Nanobody substitutions against an Ignavibacteria sorting domain protein

The target is a secretion system C-terminal sorting domain-containing protein from Ignavibacteria.

Target sequence: MQNYPNPFNPITTIKYSIAKPELVTLKVYDILGSEIATLINEIKTSGNYEVSFNASNLASGMYLYKLTAGNYTKVRKMILMK

Starting nanobody, numbered sequentially rather than by an antibody scheme: QWQLVESGGGLVQAGGSLRLSCTASGRISSNISFGWYRQTAGNEREWVAYITSSGNTLYADSVKGRFTISRDNAKNTVYLQMNSLKPEDTAVYYCAAYETYEDGNVYFVEYESWGQGTPVTVSS

Backbone model:
Amino acid sequence: MQNYPNPFNPITTIKYSIAKPELVTLKVYDILGSEIATLINEIKTSGNYEVSFNASNLASGMYLYKLTAGNYTKVRKMILMK
Amino acid sequence: QWQLVESGGGLVQAGGSLRLSCTASGRISSNISFGWYRQTAGNEREWVAYITSSGNTLYADSVKGRFTISRDNAKNTVYLQMNSLKPEDTAVYYCAAYETYEDGNVYFVEYESWGQGTPVTVSS
């Protein structure tokens, strides 16, 4: 069993729920506010969802993700440690 | 639920050193991570350094090679050793504590708590 899958690390899961059909965006930013990636930009029906975020090309550091769905917005800090 | 108290700030000449301390009171678990931030008047807080529960460290580019974050879990204390100080390092320094959810190499912040700040002035 390996504990350090370095070539493809880090991969993480962001979970979210959608109550009714909405345009959902999920974007990642660095601490300077620059957009790094868009992980979701599509209409989602109601349900519980997951998206994998592969940060293998990012430096260790602090990042934000921003999820929007209709009037709902969630921003979370995340810290990448390679 | 933690209370964080910073200490060690003060006035120092450029090129000098200071060591900041931040002591957490209340229940400290092995899953607590710490960070240091700083803020100048009229600006947003700037991240400075971070240390995980296992002792892994990260630094902002502006302080790499000059600042060192460390922790003493027996004392519930995190430190910031600041060497080769510059006038640009003048700020109020804040300690933060984090409960995180870890998935892979990513630590999602679930809860954070802040200290009151300790002012540091670096004169030219």

All structures and changes in binding described here are computed predictions, not measurements.

The first trial, L58Q, is predicted to bind more loosely than the baseline, meaning the best design so far, here the starting nanobody. In the binder's CDR2, L58 rests against target residues S60, G61 and M81. With glutamine, the binder cannot be placed reliably on the target. A polar amide may be a poor replacement for leucine beside a methionine, and L58 stays.

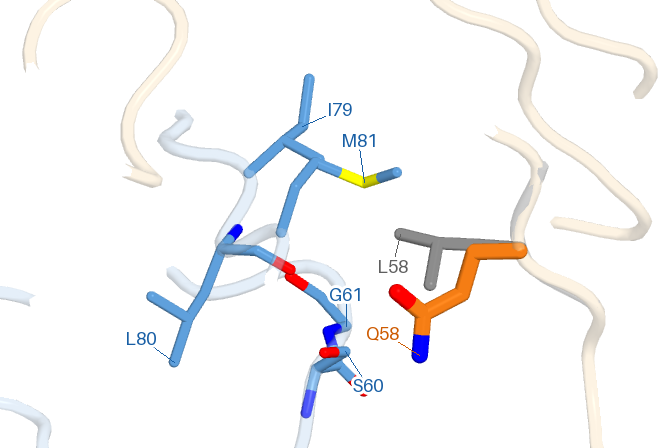
L58Q laid onto the earlier design's pose, with the old side chain gray, the new one orange and target residues, including S60, G61 and M81, blue. In every panel, a dashed line is a polar contact in that particular model; the text follows the consensus of the predictions, so the two can differ.

Given L58Y, the model expects diminished binding. Again no dependable pose emerges, so there are no new contacts to read. Tyrosine offers plenty of nonpolar surface, but its long, rigid ring may not fit where leucine does.

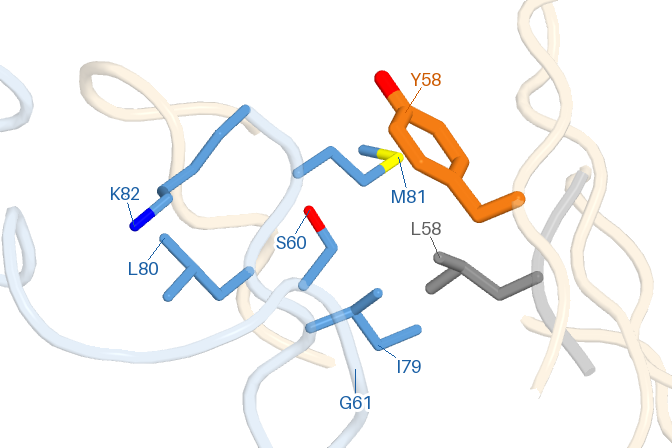
L58Y with target residues S60, G61 and I79 through K82.

In the L58N variant, the binder's predicted hold is weaker, and its placement is uncertain. Asparagine branches much as leucine does but is polar, which suggests that shape alone is not enough beside the target's M81. The baseline is unchanged.

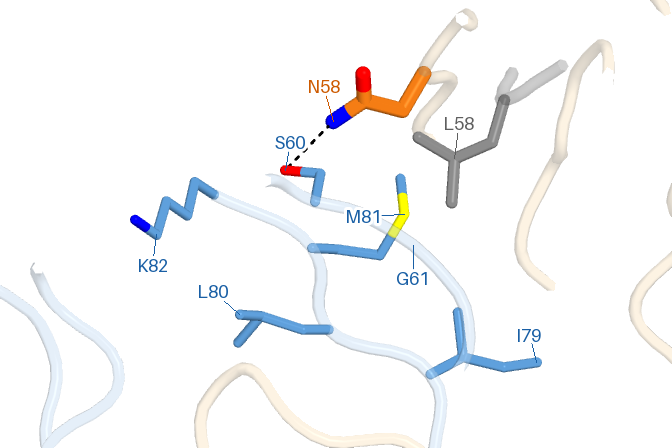
L58N near target residues S60, G61 and M81.

Predicted binding with L58I holds about level. Isoleucine touches the same target residues as leucine: S60, G61 and M81. Taken together, these substitutions suggest that the position suits a medium-sized aliphatic side chain and cares little where it branches. With no clear gain, leucine remains.

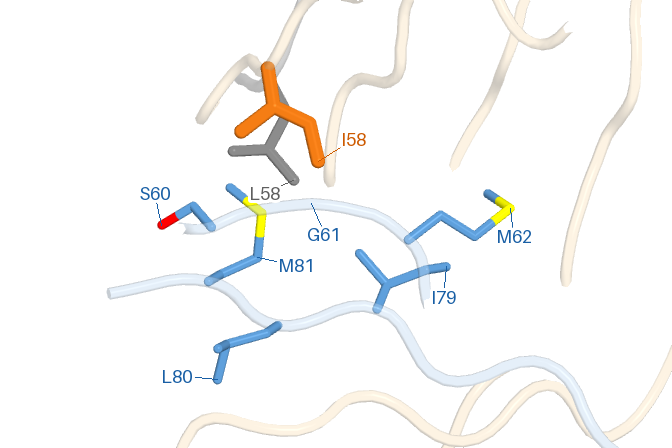
L58I beside target residues S60, G61, M62 and M81.

N105D, in CDR3, is predicted to be on par with the baseline. The binder's N105 lies against target N9, P10 and M81, and hydrogen bonds to the M81 backbone through both its side chain and its own backbone. Aspartate keeps the backbone pairing with M81, but packs against target F8, N9 and P10 and hydrogen bonds to the backbone of N9. The gains and losses may roughly cancel, and N105 is retained.

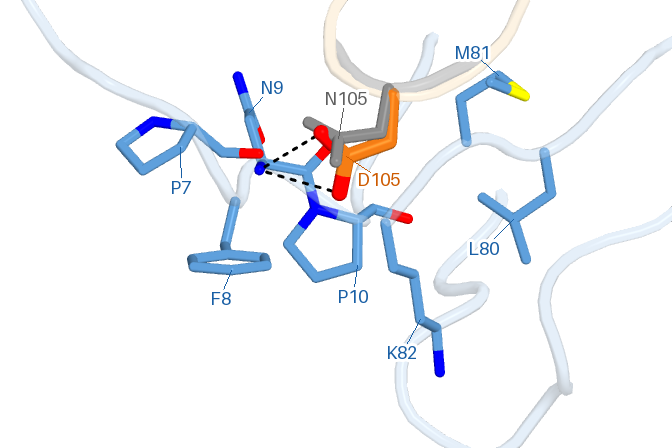
N105D with target residues P7 through P10 and L80 through K82.

Given G104A, binding is expected to improve. Glycine at this CDR3 position only grazes target N9 and I11, whereas alanine settles against target T12. Its neighbor N105 gives up its packing and side-chain hydrogen bond with target M81. The added methyl group may more than repay that loss by making a contact and restricting a flexible backbone. G104A joins the baseline.

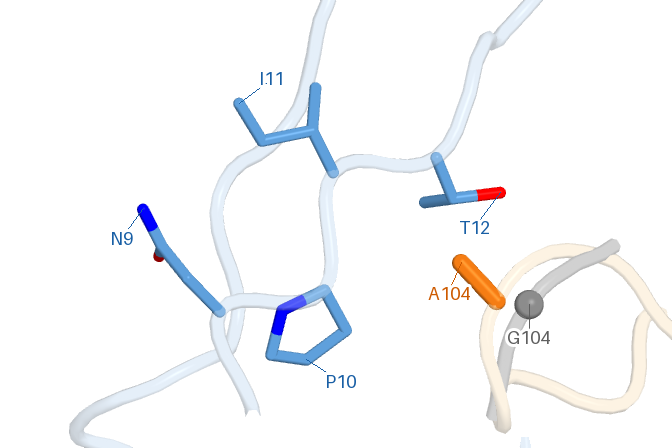
G104A beside target residues N9, P10, I11 and T12.

In the V106A variant, the modelled hold on the target is much weaker. V106 in CDR3 sits against target T12 and M78, and the alanine variant has no trustworthy pose. Trimming valine probably removes useful packing, along with a branched side chain that favors an extended backbone. V106 stays.

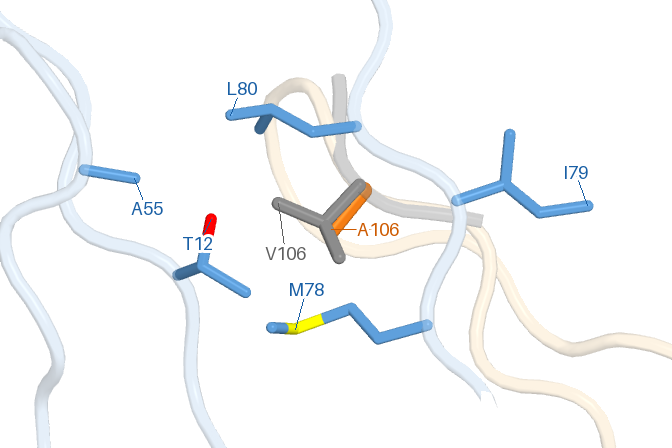
V106A with target residues including T12, M78 and L80.

Computed binding with E112I worsens sharply. The binder's E112, in CDR3, forms a salt bridge with target K77. Isoleucine has no charge to offer the lysine, which is a plausible cause, although the variant cannot be positioned well enough to check. The substitution is dropped.

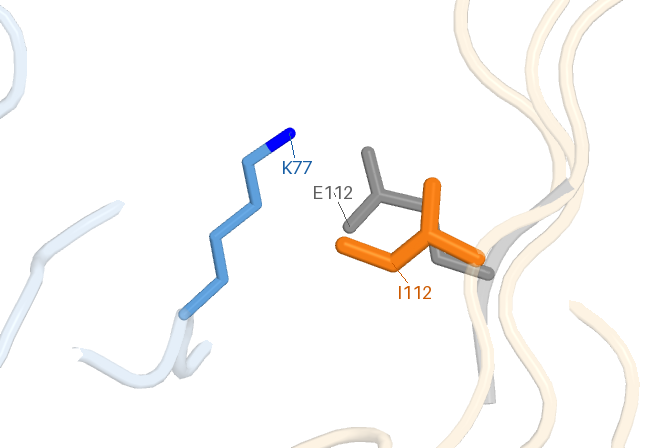
E112I laid onto the earlier design's pose, with target residue K77.

N56R is predicted to make the binder tighter than the baseline. Asparagine at this CDR2 position simply leans on target M81. Arginine keeps that contact and adds hydrogen bonds to the backbone of M81 and K82, at the end of the target chain. Its length and hydrogen bond donors probably let it reach oxygens that asparagine cannot. The baseline now carries G104A+N56R.

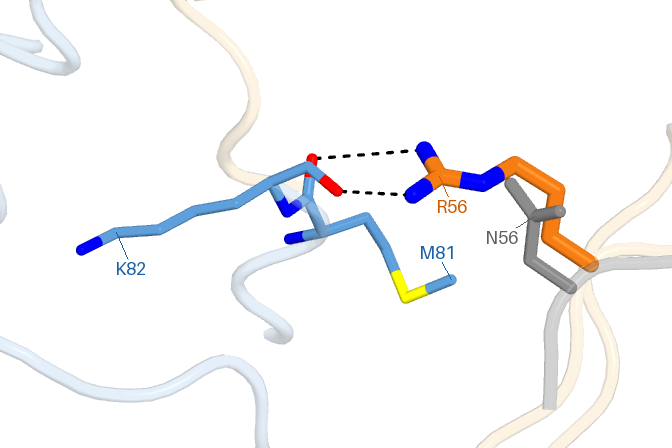
N56R beside target residues M81 and K82.

Given Y50G, the model expects greatly diminished binding. The ring of Y50, in CDR2, lies against I79 on a target strand, and without it no reliable complex is predicted. Glycine removes the whole packing surface and may also loosen the binder's own backbone. Y50 is kept.

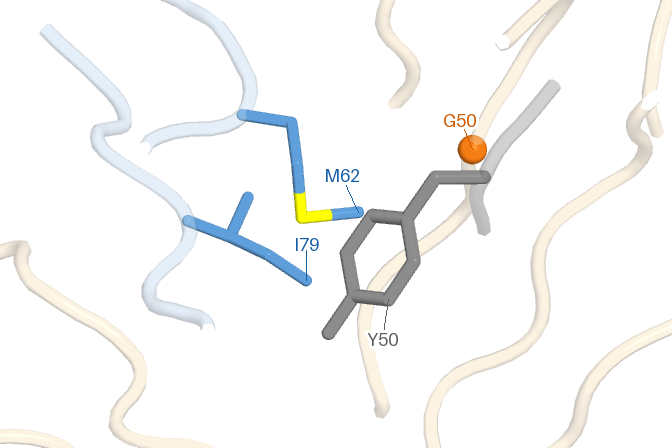
Y50G with target residues M62 and I79.

In the N105V variant, the predicted hold is far weaker. Valine preserves the backbone pairing with target M81 and even adds packing against target P10 and L80, so the contacts do not explain the loss. Since aspartate is tolerated earlier, one possibility is that the loop needs a backbone shape that asparagine and aspartate adopt more easily than valine. N105 stays.

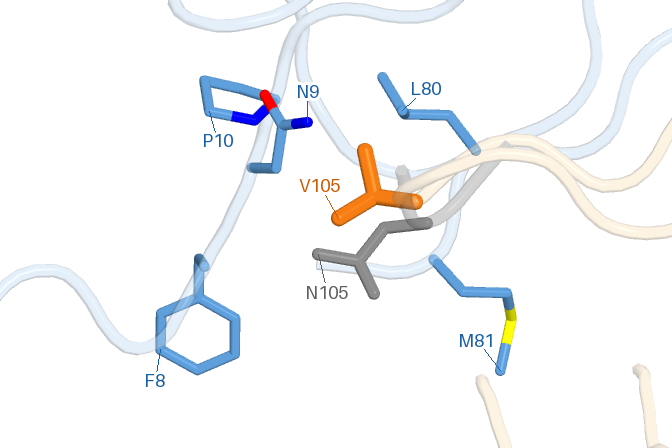
N105V near target residues P10, L80 and M81.

Predicted binding with V109D falls steeply. V109 in CDR3 pairs its backbone with that of target K77 and packs against the same residue. An aspartate near a lysine might look attractive, but the variant yields no credible pose. Aspartate is a poor strand former and is costly to shield from water, and either could disrupt this pairing. Valine remains.

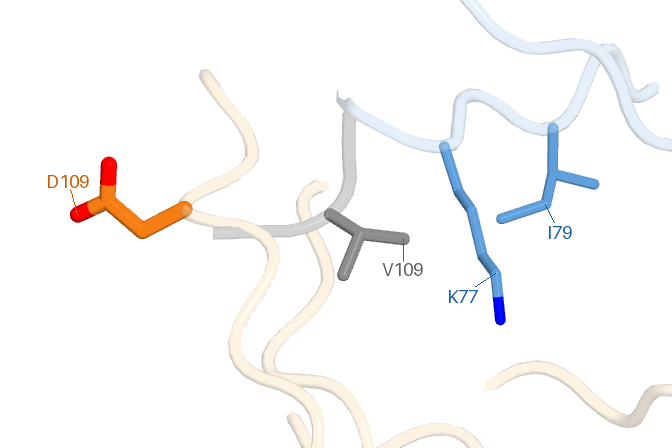
V109D laid onto the earlier design's pose, with target residues K77 and I79.

R56V is predicted to leave the binder much looser than the baseline. Its placement is unresolved, but a short, nonpolar valine cannot supply arginine's hydrogen bonds to the backbone of target M81 and K82. This supports the inference that reach and hydrogen bonding matter here, and R56 is retained.

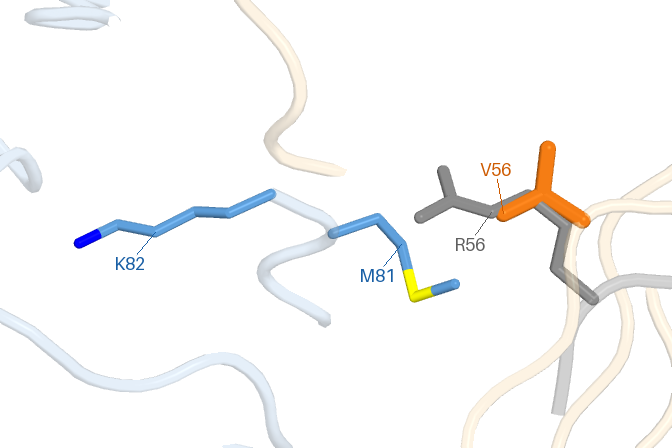
R56V beside target residues M81 and K82.

Given A104L, expected binding is diminished. In the current baseline, A104 touches target P10 and T12. Leucine meets target N9 and I11 instead, while elsewhere the binder's Y37 gains contact with target M62. Alanine thus outperforms both a smaller and a larger residue, perhaps because a methyl group is just enough to sit against T12. A104 stays.

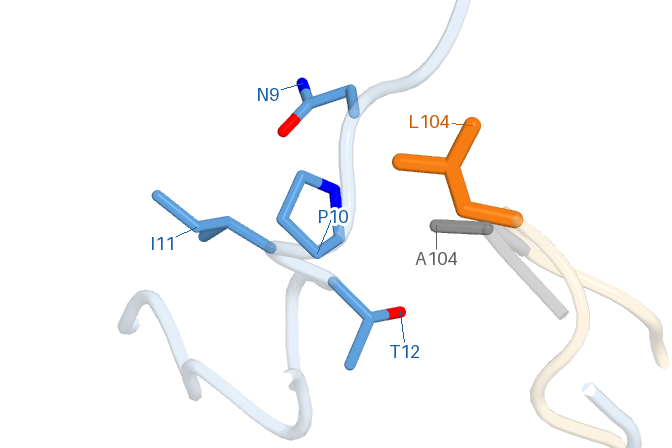
A104L with target residues N9, P10, I11 and T12.

In the F108M variant, the computed hold is much weaker. F108 in CDR3 spans T12, I14, Y65 and M78, all on target strands. Methionine still meets Y65 and M78 but loses T12 and I14. Hydrophobicity alone seems insufficient here, with a broad, flat ring needed to cover the whole patch. F108 is kept.

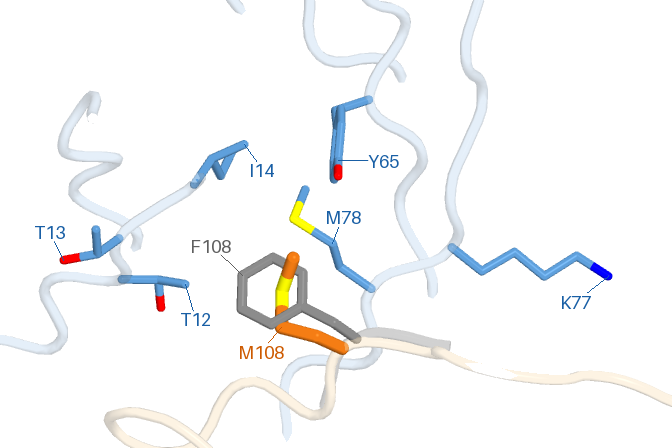
F108M among target residues T12, I14, Y65 and M78.

Modelled binding with Y50H worsens. Histidine still rests on target I79, so no lost partner accounts for the result. Its smaller, more polar ring may cover isoleucine less well than tyrosine does, which would also fit the larger penalty for glycine. The baseline keeps Y50.

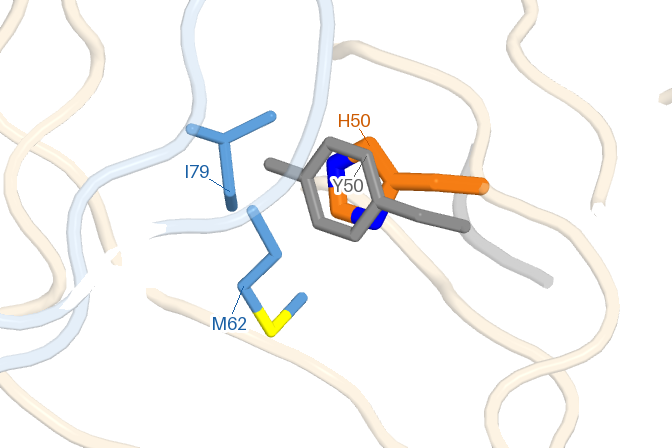
Y50H with target residues M62 and I79.

Y107V is predicted to bind far more loosely than the baseline. Both residues at this CDR3 position pair with the backbone of target I79, but tyrosine lies against target M81, whereas valine packs against I79. The binder's A104 also gains contact with target N9, and N105 regains its side-chain hydrogen bond to the M81 backbone. These additions apparently cannot replace the ring on the methionine, so Y107 stays.

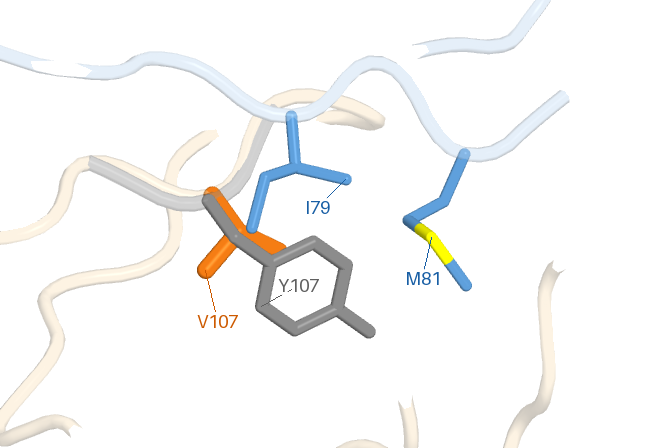
Y107V beside target residues I79 and M81.

Given S33L, the model expects greatly improved binding. Serine at this CDR1 position has no lasting contact with the target, while leucine reaches target I79. The surroundings adjust too: the binder's Y98 now meets target M62 and I79, and its V109 also meets I79. In exchange, binder Y37 loses a hydrogen bond to target K77, and binder W47 and L58 lose contact with target M62 and G61, respectively. Leucine probably completes a hydrophobic cluster around I79 that outweighs these losses. S33L is carried forward.

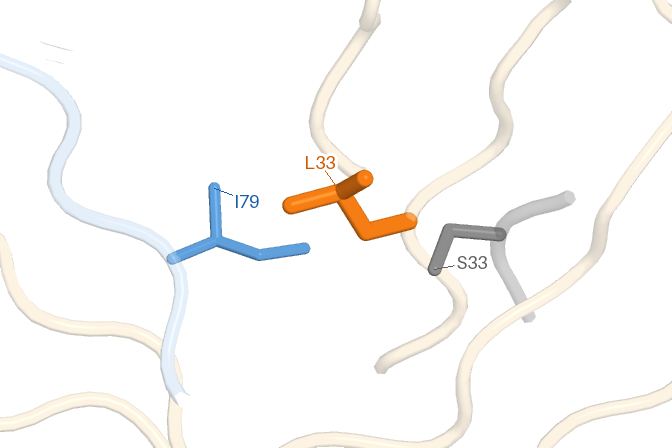
S33L beside target residue I79.

In the E112Y variant, the predicted hold is weaker. Tyrosine lies against target K77 but gives up the salt bridge, and a new contact between binder Y107 and target I79 does not make up the difference. Both uncharged replacements tried here lose ground, which points to the negative charge as the useful feature. E112 remains.

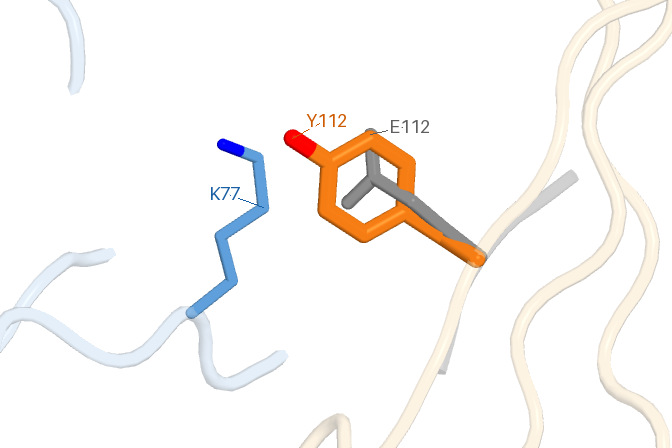
E112Y beside target residue K77.

The best design overall is S33L+N56R+G104A. It is predicted to bind far better than the starting nanobody, and its interface is modelled with confidence.

Final sequence: QWQLVESGGGLVQAGGSLRLSCTASGRISSNILFGWYRQTAGNEREWVAYITSSGRTLYADSVKGRFTISRDNAKNTVYLQMNSLKPEDTAVYYCAAYETYEDANVYFVEYESWGQGTPVTVSS

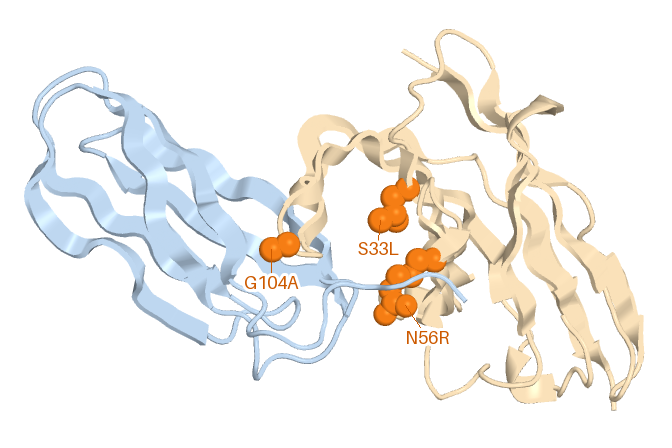
The whole final complex, with the target pale blue, the binder pale orange and the side chains of S33L+N56R+G104A as orange spheres.

The predictions favor a binder that lays CDR3 along the target's K77 to M81 stretch, with binder N105, Y107 and V109 pairing backbone to backbone with target M81, I79 and K77. Along that CDR they favor a small alanine at 104, asparagine or aspartate at 105, valines at 106 and 109, and aromatic rings at 107 and 108, the latter covering target T12, I14, Y65 and M78. Glutamate at 112 supplies a partner for target K77. The binder's D103 hydrogen bonds to target T12 and T13, though no trial tests its importance.

Around target I79, the predictions favor hydrophobic enclosure, with leucine at binder position 33 and tyrosine at 50, joined by Y98 and V109. Near target M81 and K82, they favor leucine or isoleucine at binder position 58 and a long hydrogen bond donor, arginine, at 56. On the binder, they argue against shrinking the packing residues at 50, 106, 107 and 108, placing an amide or a bulky ring at 58, and removing the charge at 112. They also disfavor leucine at 104, aspartate at 109, and valine at 56 or 105.